The starting design is a 117-residue nanobody that sits against a largely helical surface of an ABM domain-containing protein from Alphaproteobacteria.

Target sequence: MTQEIVVVNFYALRDADGFERALKSLVPRVRLQGHPGLKSYRFFGSGPKERRLVAIYDGPEAWVGHHDLIMGWQEMVALRAAARLARVDLYGPLTPPMRDWIDQMGLGNKVRHQGEAIAGFRR

Starting design: QLQLVESGGGLVQAGGSLRLSCTASGSAAFMGWFRQGPGKEREFVASILLDYGRTYYVDSVKGRFTISRDNAKNTLYLQMNSLKSEDTAVYYCAAEWQTDRDAWDHWGKGTRVTVSS

In silico complex, binder last:
């Protein structure tokens, strides 16, 4: 049984061209070599200095596993150099291992837990 | 404000070992090593979440390099085994003081490692 997690990451750009270059290498690598429980990984523009990631994980283990995996990737280093993570809206379960990761990375004031699912489906 | 000082670089034969050290003047949540080889861009090598002990490595060094720390000495280490000529680079210690701000916002001046064949 999976407890699906949906996140929206809000990025404030430092370097728009650098961010675009990072995405051109990061997204294909995540698709081909990423954690199998990361089911959707899509970036959107929302203004000249704003970008959003919408990602879907099949559960808490996949959320932790994905982040542990990509922290060692040059492509993720490049993305983090080009933009600041300003906010994360997280829908679904928020488990102790996830909270530990968030706390260790100093993201407690950025992550907003929006609650668990009460109804819905995904085809 | 956070000061990072590397040491331990030098000349070593291929197949050899070397241990780099980085002494920090204060606490950081996340520390790591980067390197810049001749004619190349700076690249990530390894990192460690200091309170939790989680480690991350670039693929090319997995199984050969080990990142570790000595909390009593506030010192980060990089044990480099089975060195190859492509490991020749200036190695930089780096830290994320507040990971919710700028990634890798503190850097040492580097220590040179030369691997001869």
């Amino acid at each position: 049984m999976t407890q699906e997690i949906v996140v929206v990451n809000f990025y404030a750009l430092r370097d728009a061209d650098g961010f675009e270059r990072a995405l051109k290498s990061l997204v294909p690598r995540v698709r081909l070599q990423g954690h199998p429980g990361l089911k959707s990984y899509r970036f959107f523009g929302s203004g000249p200095k704003e970008r959003r990631l919408v990602a879907i994980y099949d559960g808490p283990e996949a959320w932790v596993g994905h982040h542990d995996l990509i922290m060692g990737w040059q492509e993720m280093v490049a993305l983090r150099a080009a933009a600041r993570l300003a906010r994360v809206d997280l829908y679904g379960p928020l488990t102790p291992p996830m909270r530990d990761w968030i706390d260790q990375m100093g993201l407690g004031n950025k992550v907003r837990h929006q609650g668990e699912a009460i109804a819905g489906f995904r085809r | 404000q956070l000061q990072l000082v590397e040491s331990g670089g030098g000349l070593v034969q291929a197949g050899g070992s070397l241990r780099l050290s980085c002494t920090a003047s204060g606490s950081a949540a996340f520390m790591g090593w980067f390197r810049q080889g001749p004619g190349k861009e700076r690249e990530f090598v390894a990192s460690i979440l200091l309170d939790y002990g989680r480690t991350y490595y670039v693929d090319s060094v997995k199984g050969r390099f080990t990142i570790s720390r000595d909390n009593a000495k506030n010192t980060l280490y990089l044990q480099m085994n089975s060195l190859k000529s492509e490991d020749t680079a200036v190695y930089y210690c780096a830290a994320e003081w507040q990971t919710d701000r700028d990634a890798w916002d503190h850097w040492g001046k580097g220590t040179r490692v030369t691997v001869s064949s």

Numbering is sequential along each chain and follows no antibody scheme. All structures and binding effects described here are computed, and only experiments could confirm them.

The binder's Phe30 in CDR1, Leu49 and Tyr52 in CDR2, and nearby Tyr56 cover target residues Asp68, Met71, Gln104 and Met105, while framework residues Phe34 and Phe44 meet the target's Val77. CDR3 reaches Arg80 and neighbouring target loops. Salt bridges join binder Arg54, Asp59, Glu96 and Asp102 to target Asp68, Arg29, Arg80 and Arg14, respectively. Each trial mutates the best binder so far, the incumbent, and is compared with it.

The first trial, T99L, is predicted to improve binding. In CDR3, Thr99 touches the target's Met105 and hydrogen-bonds to the backbone of Met105 and Gly106. Leucine gives up those bonds but rests against both residues, suggesting that nonpolar contact is worth more here. T99L is carried forward.

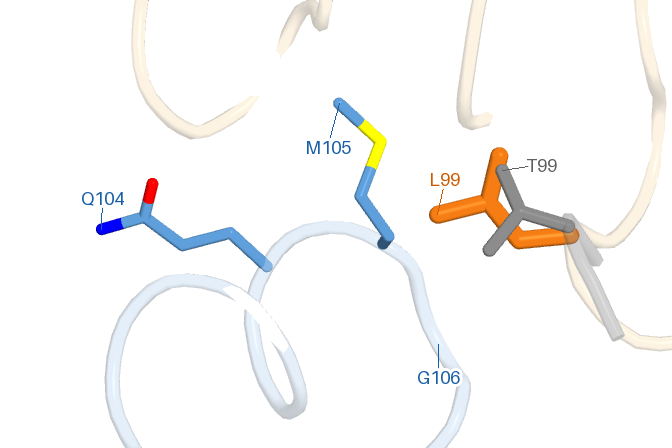
T99L beside target Gln104, Met105 and Gly106, with the old side chain in gray, the new one in orange and target residues in blue. The close-ups each come from a single predicted structure, whose polar contacts are dashed; only those that persist from model to model count as bonds in the text.

With Y56L, the modelled interaction gets much weaker. The binder's Tyr56 lies against target Asp68 and Met71 and hydrogen-bonds to the aspartate. Leucine has neither the ring nor the hydroxyl, which may be why the variant cannot be placed reliably on the target. Tyr56 stays.

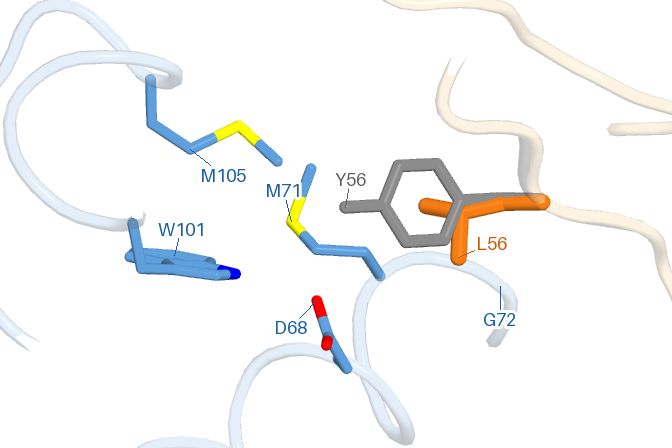
Y56L, laid onto the earlier pose, near target Asp68 and Met71.

Y52H+A103E is predicted to bind far worse. In the incumbent, Tyr52 meets target Gln104, and Ala103 in CDR3 meets target Arg80. Glutamate might seem a natural partner for arginine, but it needs more room than alanine, and histidine offers a smaller ring than tyrosine. No dependable complex emerges, and the two effects cannot be separated.

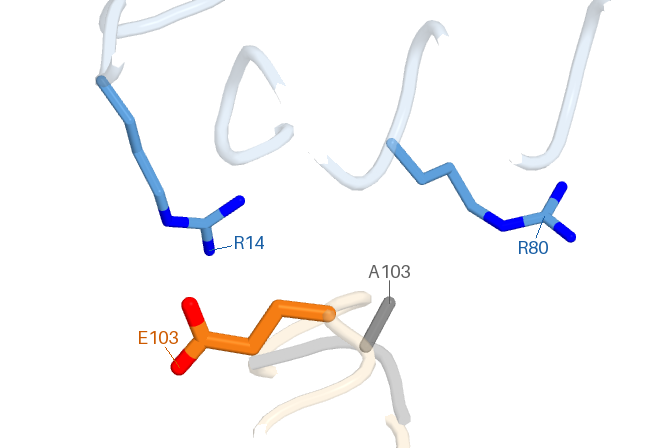
A103E with target Arg14 and Arg80.

The predicted effect of W97E+A103P is strongly positive. CDR3 position 97 has no lasting contact with the target as either tryptophan or glutamate, and Pro103 leans on target Arg80 as alanine did. The contacts therefore do not explain the gain. Proline may stiffen the loop and glutamate may suit a solvent-facing site, but neither mutation is tested alone. Both join T99L in the incumbent.

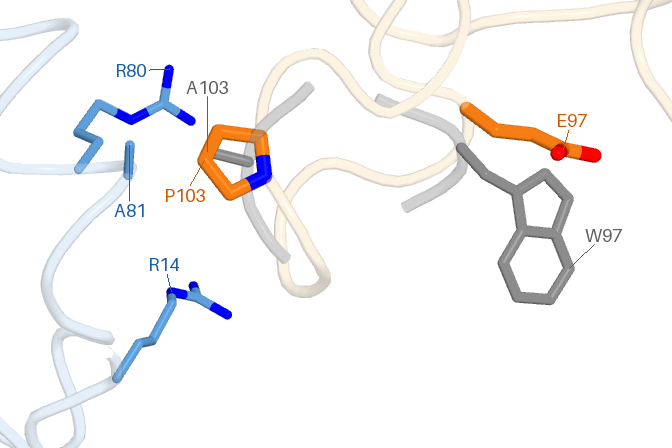
W97E+A103P with target Arg14, Arg80 and Ala81.

P103Y is predicted to impair binding severely. It replaces the compact ring beside target Arg80 with a large aromatic group and releases proline's restraint on the backbone. Either change could account for the lack of a well-defined bound arrangement, and Pro103 is retained.

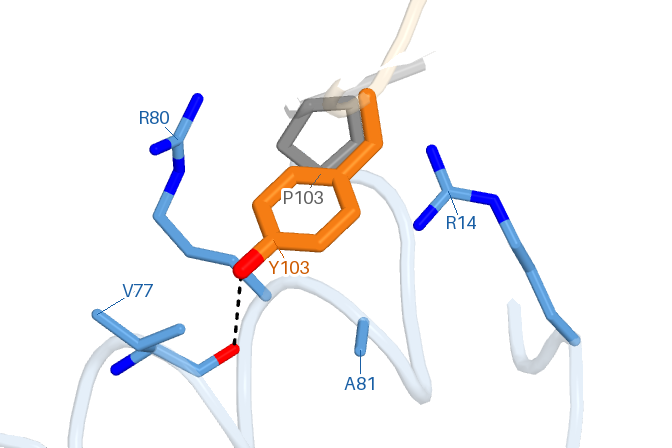
P103Y near target Arg14, Val77, Arg80 and Ala81.

For F30W+Y52Q, the modelled interaction gets far weaker. The binder's Phe30 contacts target Met71, a favourable pairing of aromatic ring and sulfur-containing side chain, while Tyr52 covers target Gln104. Tryptophan may be too bulky, or glutamine may supply too little flat surface. The variant's placement is too uncertain to tell.

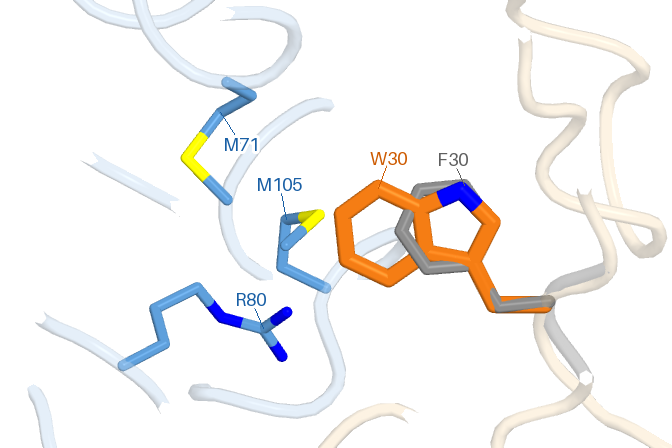
F30W with target Met71, Arg80 and Met105.

L49Y+D100T has a strongly negative predicted effect. The binder's Leu49 fits against target Gln104 and Met105, whereas Asp100 in CDR3 now only grazes target Gly106 and Lys110. Crowding by tyrosine is a plausible cause, but there is no trustworthy model of the complex, and the lost negative charge may also matter.

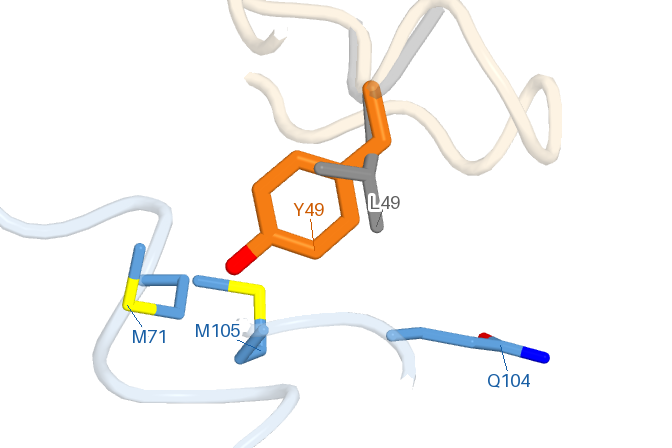
L49Y, overlaid on the earlier pose, with target Met71, Gln104 and Met105.

The next trial, L49I+Y52F, is predicted to bind much worse. Ile49 still touches target Gln104 and Met105, and Phe52 still touches Gln104, so the contacts leave the loss unexplained. The branching of leucine or the hydroxyl of tyrosine may matter in a subtler way, and the incumbent keeps both.

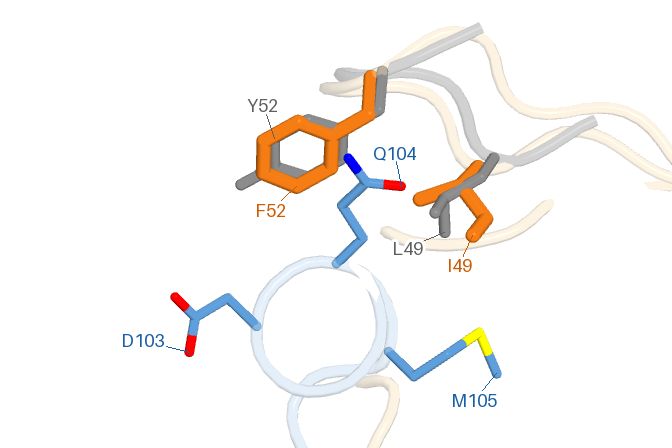
L49I+Y52F beside target Asp103, Gln104 and Met105.

P103L makes the modelled interaction much weaker. Proline's contact with target Arg80 gives way to a complex with no settled orientation. Since leucine is also nonpolar, hydrophobicity alone seems insufficient here, and size or backbone shape is probably more important.

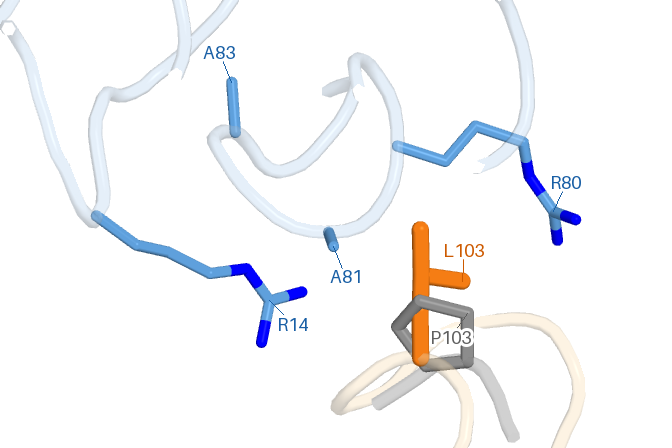
P103L with target Arg14, Arg80, Ala81 and Ala83.

Y56K+P103E is predicted to impair binding greatly. In principle, lysine could pair with target Asp68 and glutamate with target Arg80, yet no reliable binding geometry results. Those target residues already have partners in the binder's Arg54 and Glu96, so extra charges may offer little in return for the packing of Tyr56 and Pro103.

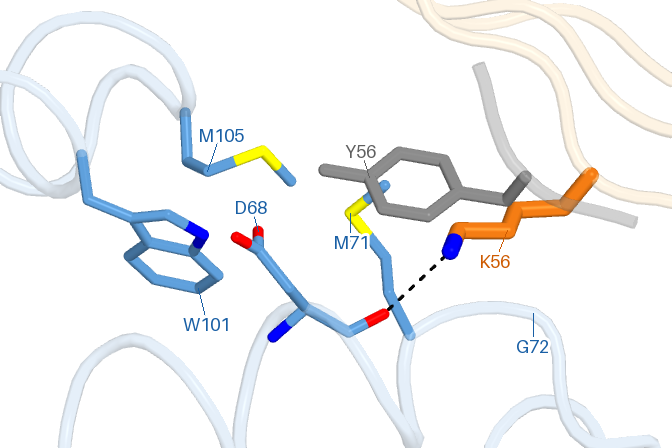
Y56K near target Asp68, Met71 and Trp101.

With R101P, the predicted effect is sharply negative. In the incumbent's CDR3, Arg101 makes only marginal contact with target Arg14. Proline removes a positive charge near that arginine and gains a backbone hydrogen bond to it, but the binder's Leu99 loses its contact with target Gly106. An added proline may reshape the loop at a cost that outweighs the new bond.

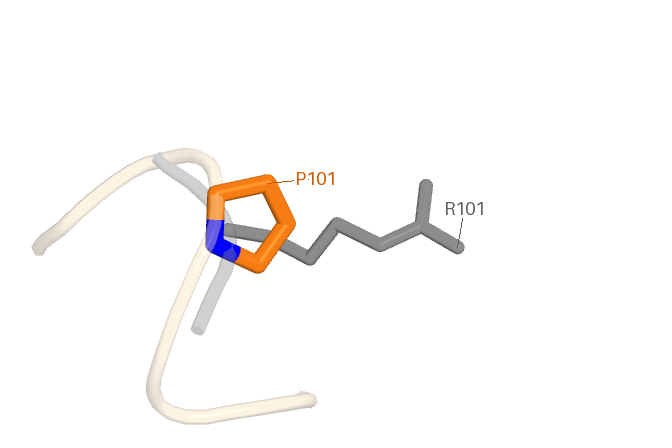
R101P, with no target residue close enough to be drawn.

F30I+L49T is predicted to bind far worse. Both mutations introduce smaller, beta-branched side chains, one where Phe30 meets target Met71 and the other where Leu49 meets target Gln104 and Met105. The variant finds no convincing position, perhaps because it covers the methionines less well.

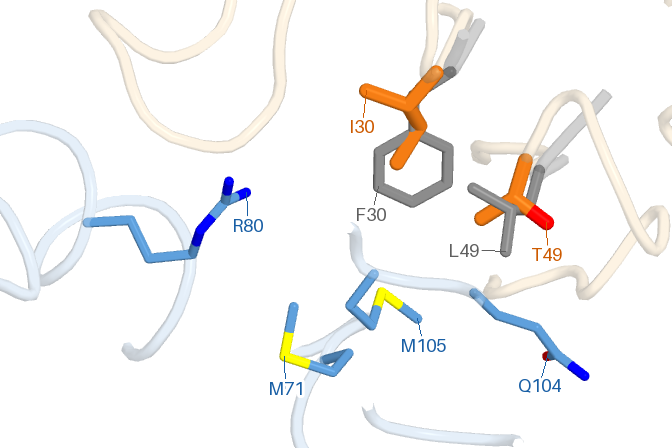
F30I+L49T with target Met71, Arg80, Gln104 and Met105.

With R54S+Y56W, the modelled interaction gets weaker. Ser54 preserves the hydrogen bond that the incumbent's Arg54 makes to target Gln104 but forfeits the salt bridge to Asp68. Trp56 keeps the contact with target Met71 and trades packing against Asp68 for a hydrogen bond to its backbone. The binder's Leu99 also loses touch with target Gly106. Keeping an aromatic ring may limit the damage, but the incumbent stands.

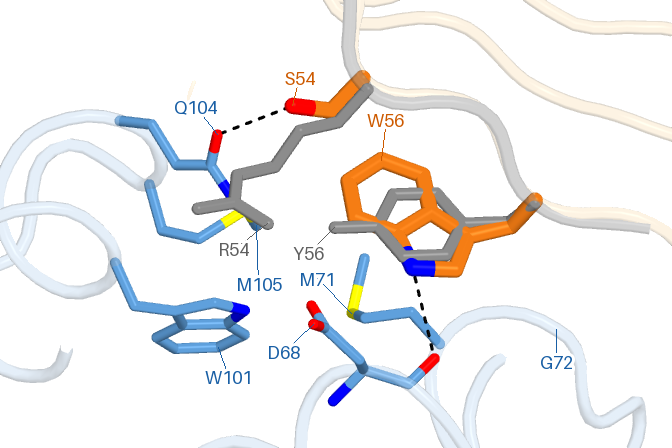
R54S+Y56W near target Asp68, Met71, Trp101 and Gln104.

L49N is predicted to impair binding heavily. Asparagine is close to leucine in size but presents a polar amide where leucine lay against target Gln104 and Met105. The bound arrangement becomes uncertain, and this single mutation suggests that the site needs a nonpolar side chain.

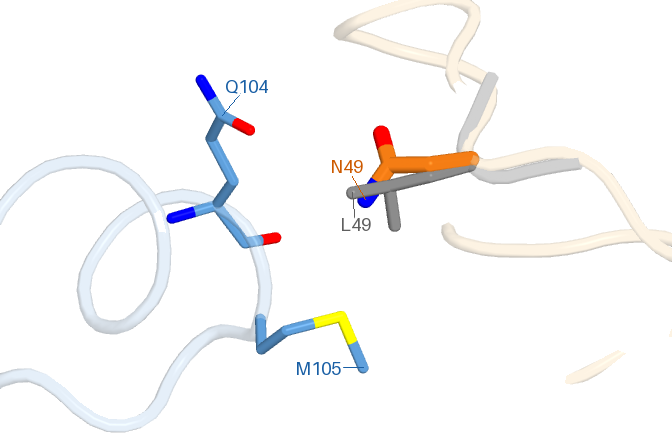
L49N, superimposed on the earlier pose, beside target Gln104 and Met105.

The predicted effect of R101L+P103Y is strongly negative. The binder's Arg101 only brushes target Arg14, while Pro103 rests on target Arg80, and the new side chains cannot be located with confidence. P103Y alone causes a large predicted loss, which leucine at 101 evidently does not rescue.

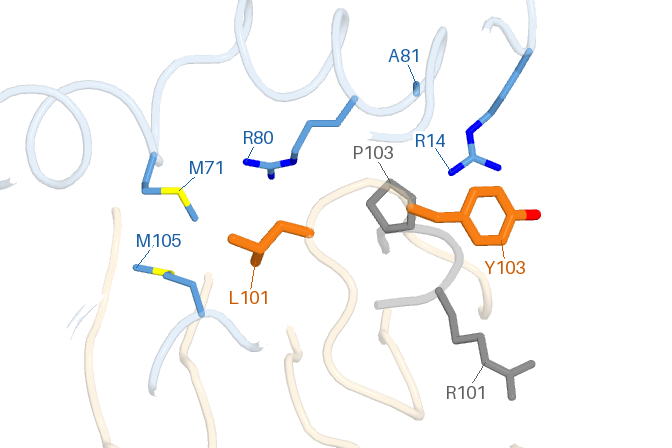
R101L+P103Y with target Arg14, Arg80 and Ala81.

Y56M is predicted to bind much worse. The incumbent's Tyr56 now lies against target Asp68 and Met71 without its earlier hydrogen bond. Methionine is nonpolar and flexible, yet yields no well-defined complex. Together with Y56L, this points to a need for the broad, rigid face of a ring.

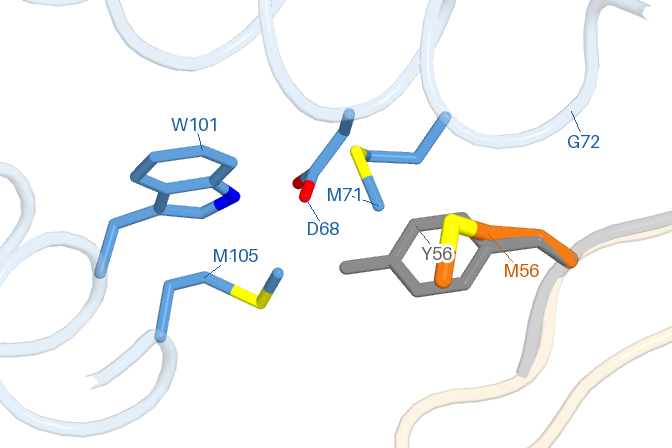
Y56M, laid onto the earlier pose, with target Asp68, Met71 and Gly72.

For E96Q+W104Y, the modelled interaction gets far weaker. In CDR3, Glu96 forms a salt bridge with target Arg80, and Trp104 lightly contacts target Val77 and Arg80. Neutral glutamine cannot keep the ionic pairing, a likely reason why no clear binding mode remains, although the tryptophan could also be supporting the loop.

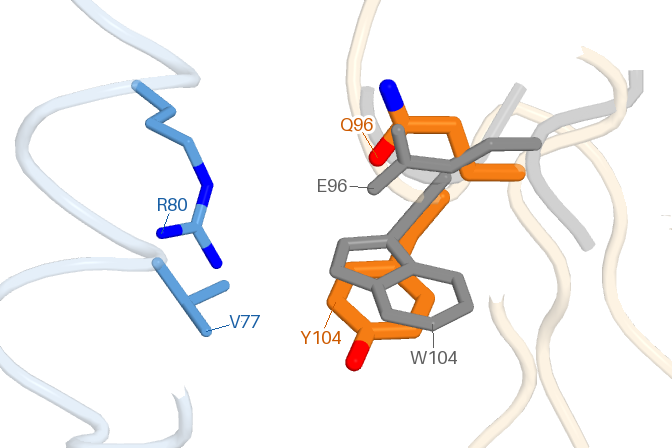
E96Q+W104Y beside target Val77 and Arg80.

P103R has a large negative predicted effect. It puts a long, positively charged side chain where proline touched target Arg80, and the variant cannot be positioned reliably. Repulsion may contribute, but neutral replacements also fare badly, so bulk or lost rigidity is the more general explanation.

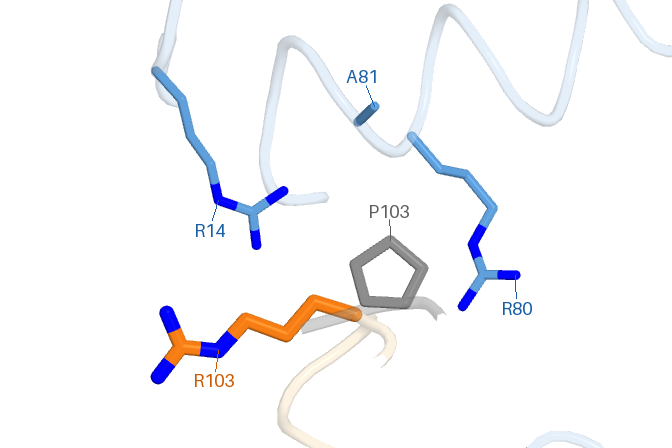
P103R with target Arg14, Arg80 and Ala81.

P103D is predicted to bind far worse. Aspartate is short and opposite in charge to target Arg80, yet no dependable contact replaces the one proline made. Charge complementarity apparently cannot substitute for a compact, nonpolar, constrained residue here.

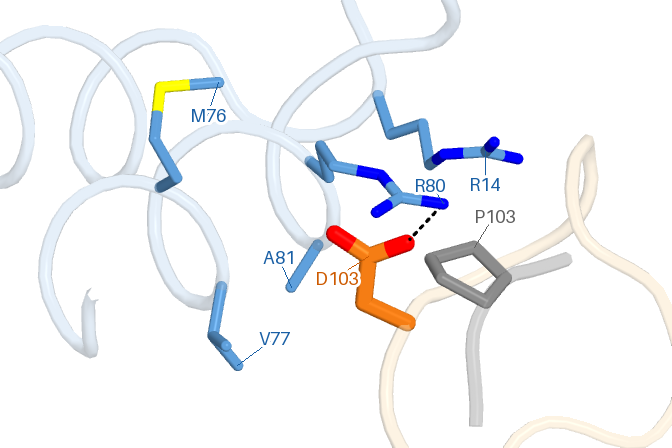
P103D near target Arg14, Val77 and Arg80.

The best design overall is therefore the incumbent from the fourth trial, W97E+T99L+A103P. It is predicted to bind far better than the start, and its interface is modelled with confidence.

Final design: QLQLVESGGGLVQAGGSLRLSCTASGSAAFMGWFRQGPGKEREFVASILLDYGRTYYVDSVKGRFTISRDNAKNTLYLQMNSLKSEDTAVYYCAAEEQLDRDPWDHWGKGTRVTVSS

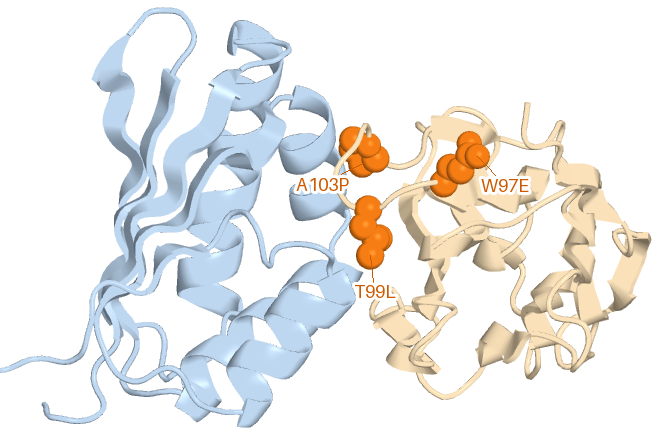
The final complex, with the target in pale blue, the binder in pale orange and side chains that differ from the start as orange spheres.

Against this target, the predictions favor closely fitted aromatic and nonpolar cover for Met71, Gln104 and Met105. On the binder, that means leucine at 49 and 99 and tyrosine at 56, along with Phe30 and Tyr52, although these last two are changed only in paired mutations. Binder Phe34 and Phe44 extend the cover to target Val77 but are not tested. Beside target Arg80, the preferred residue at binder position 103 is compact, with proline, accompanied by Glu97, faring best.

The predictions also favor keeping the binder's Arg54 opposite Asp68 and its Glu96 opposite Arg80, again on evidence from paired mutations. The untested Asp59 and Asp102 continue to pair with target Arg29 and Arg14. The changes to avoid are bulky or charged residues at 103, nonaromatic residues at 56, a polar residue at 49 and proline at 101. Even conservative swaps in CDR2 can be costly, and in these models a potential new charge pair does not repay the loss of a side chain that already fits.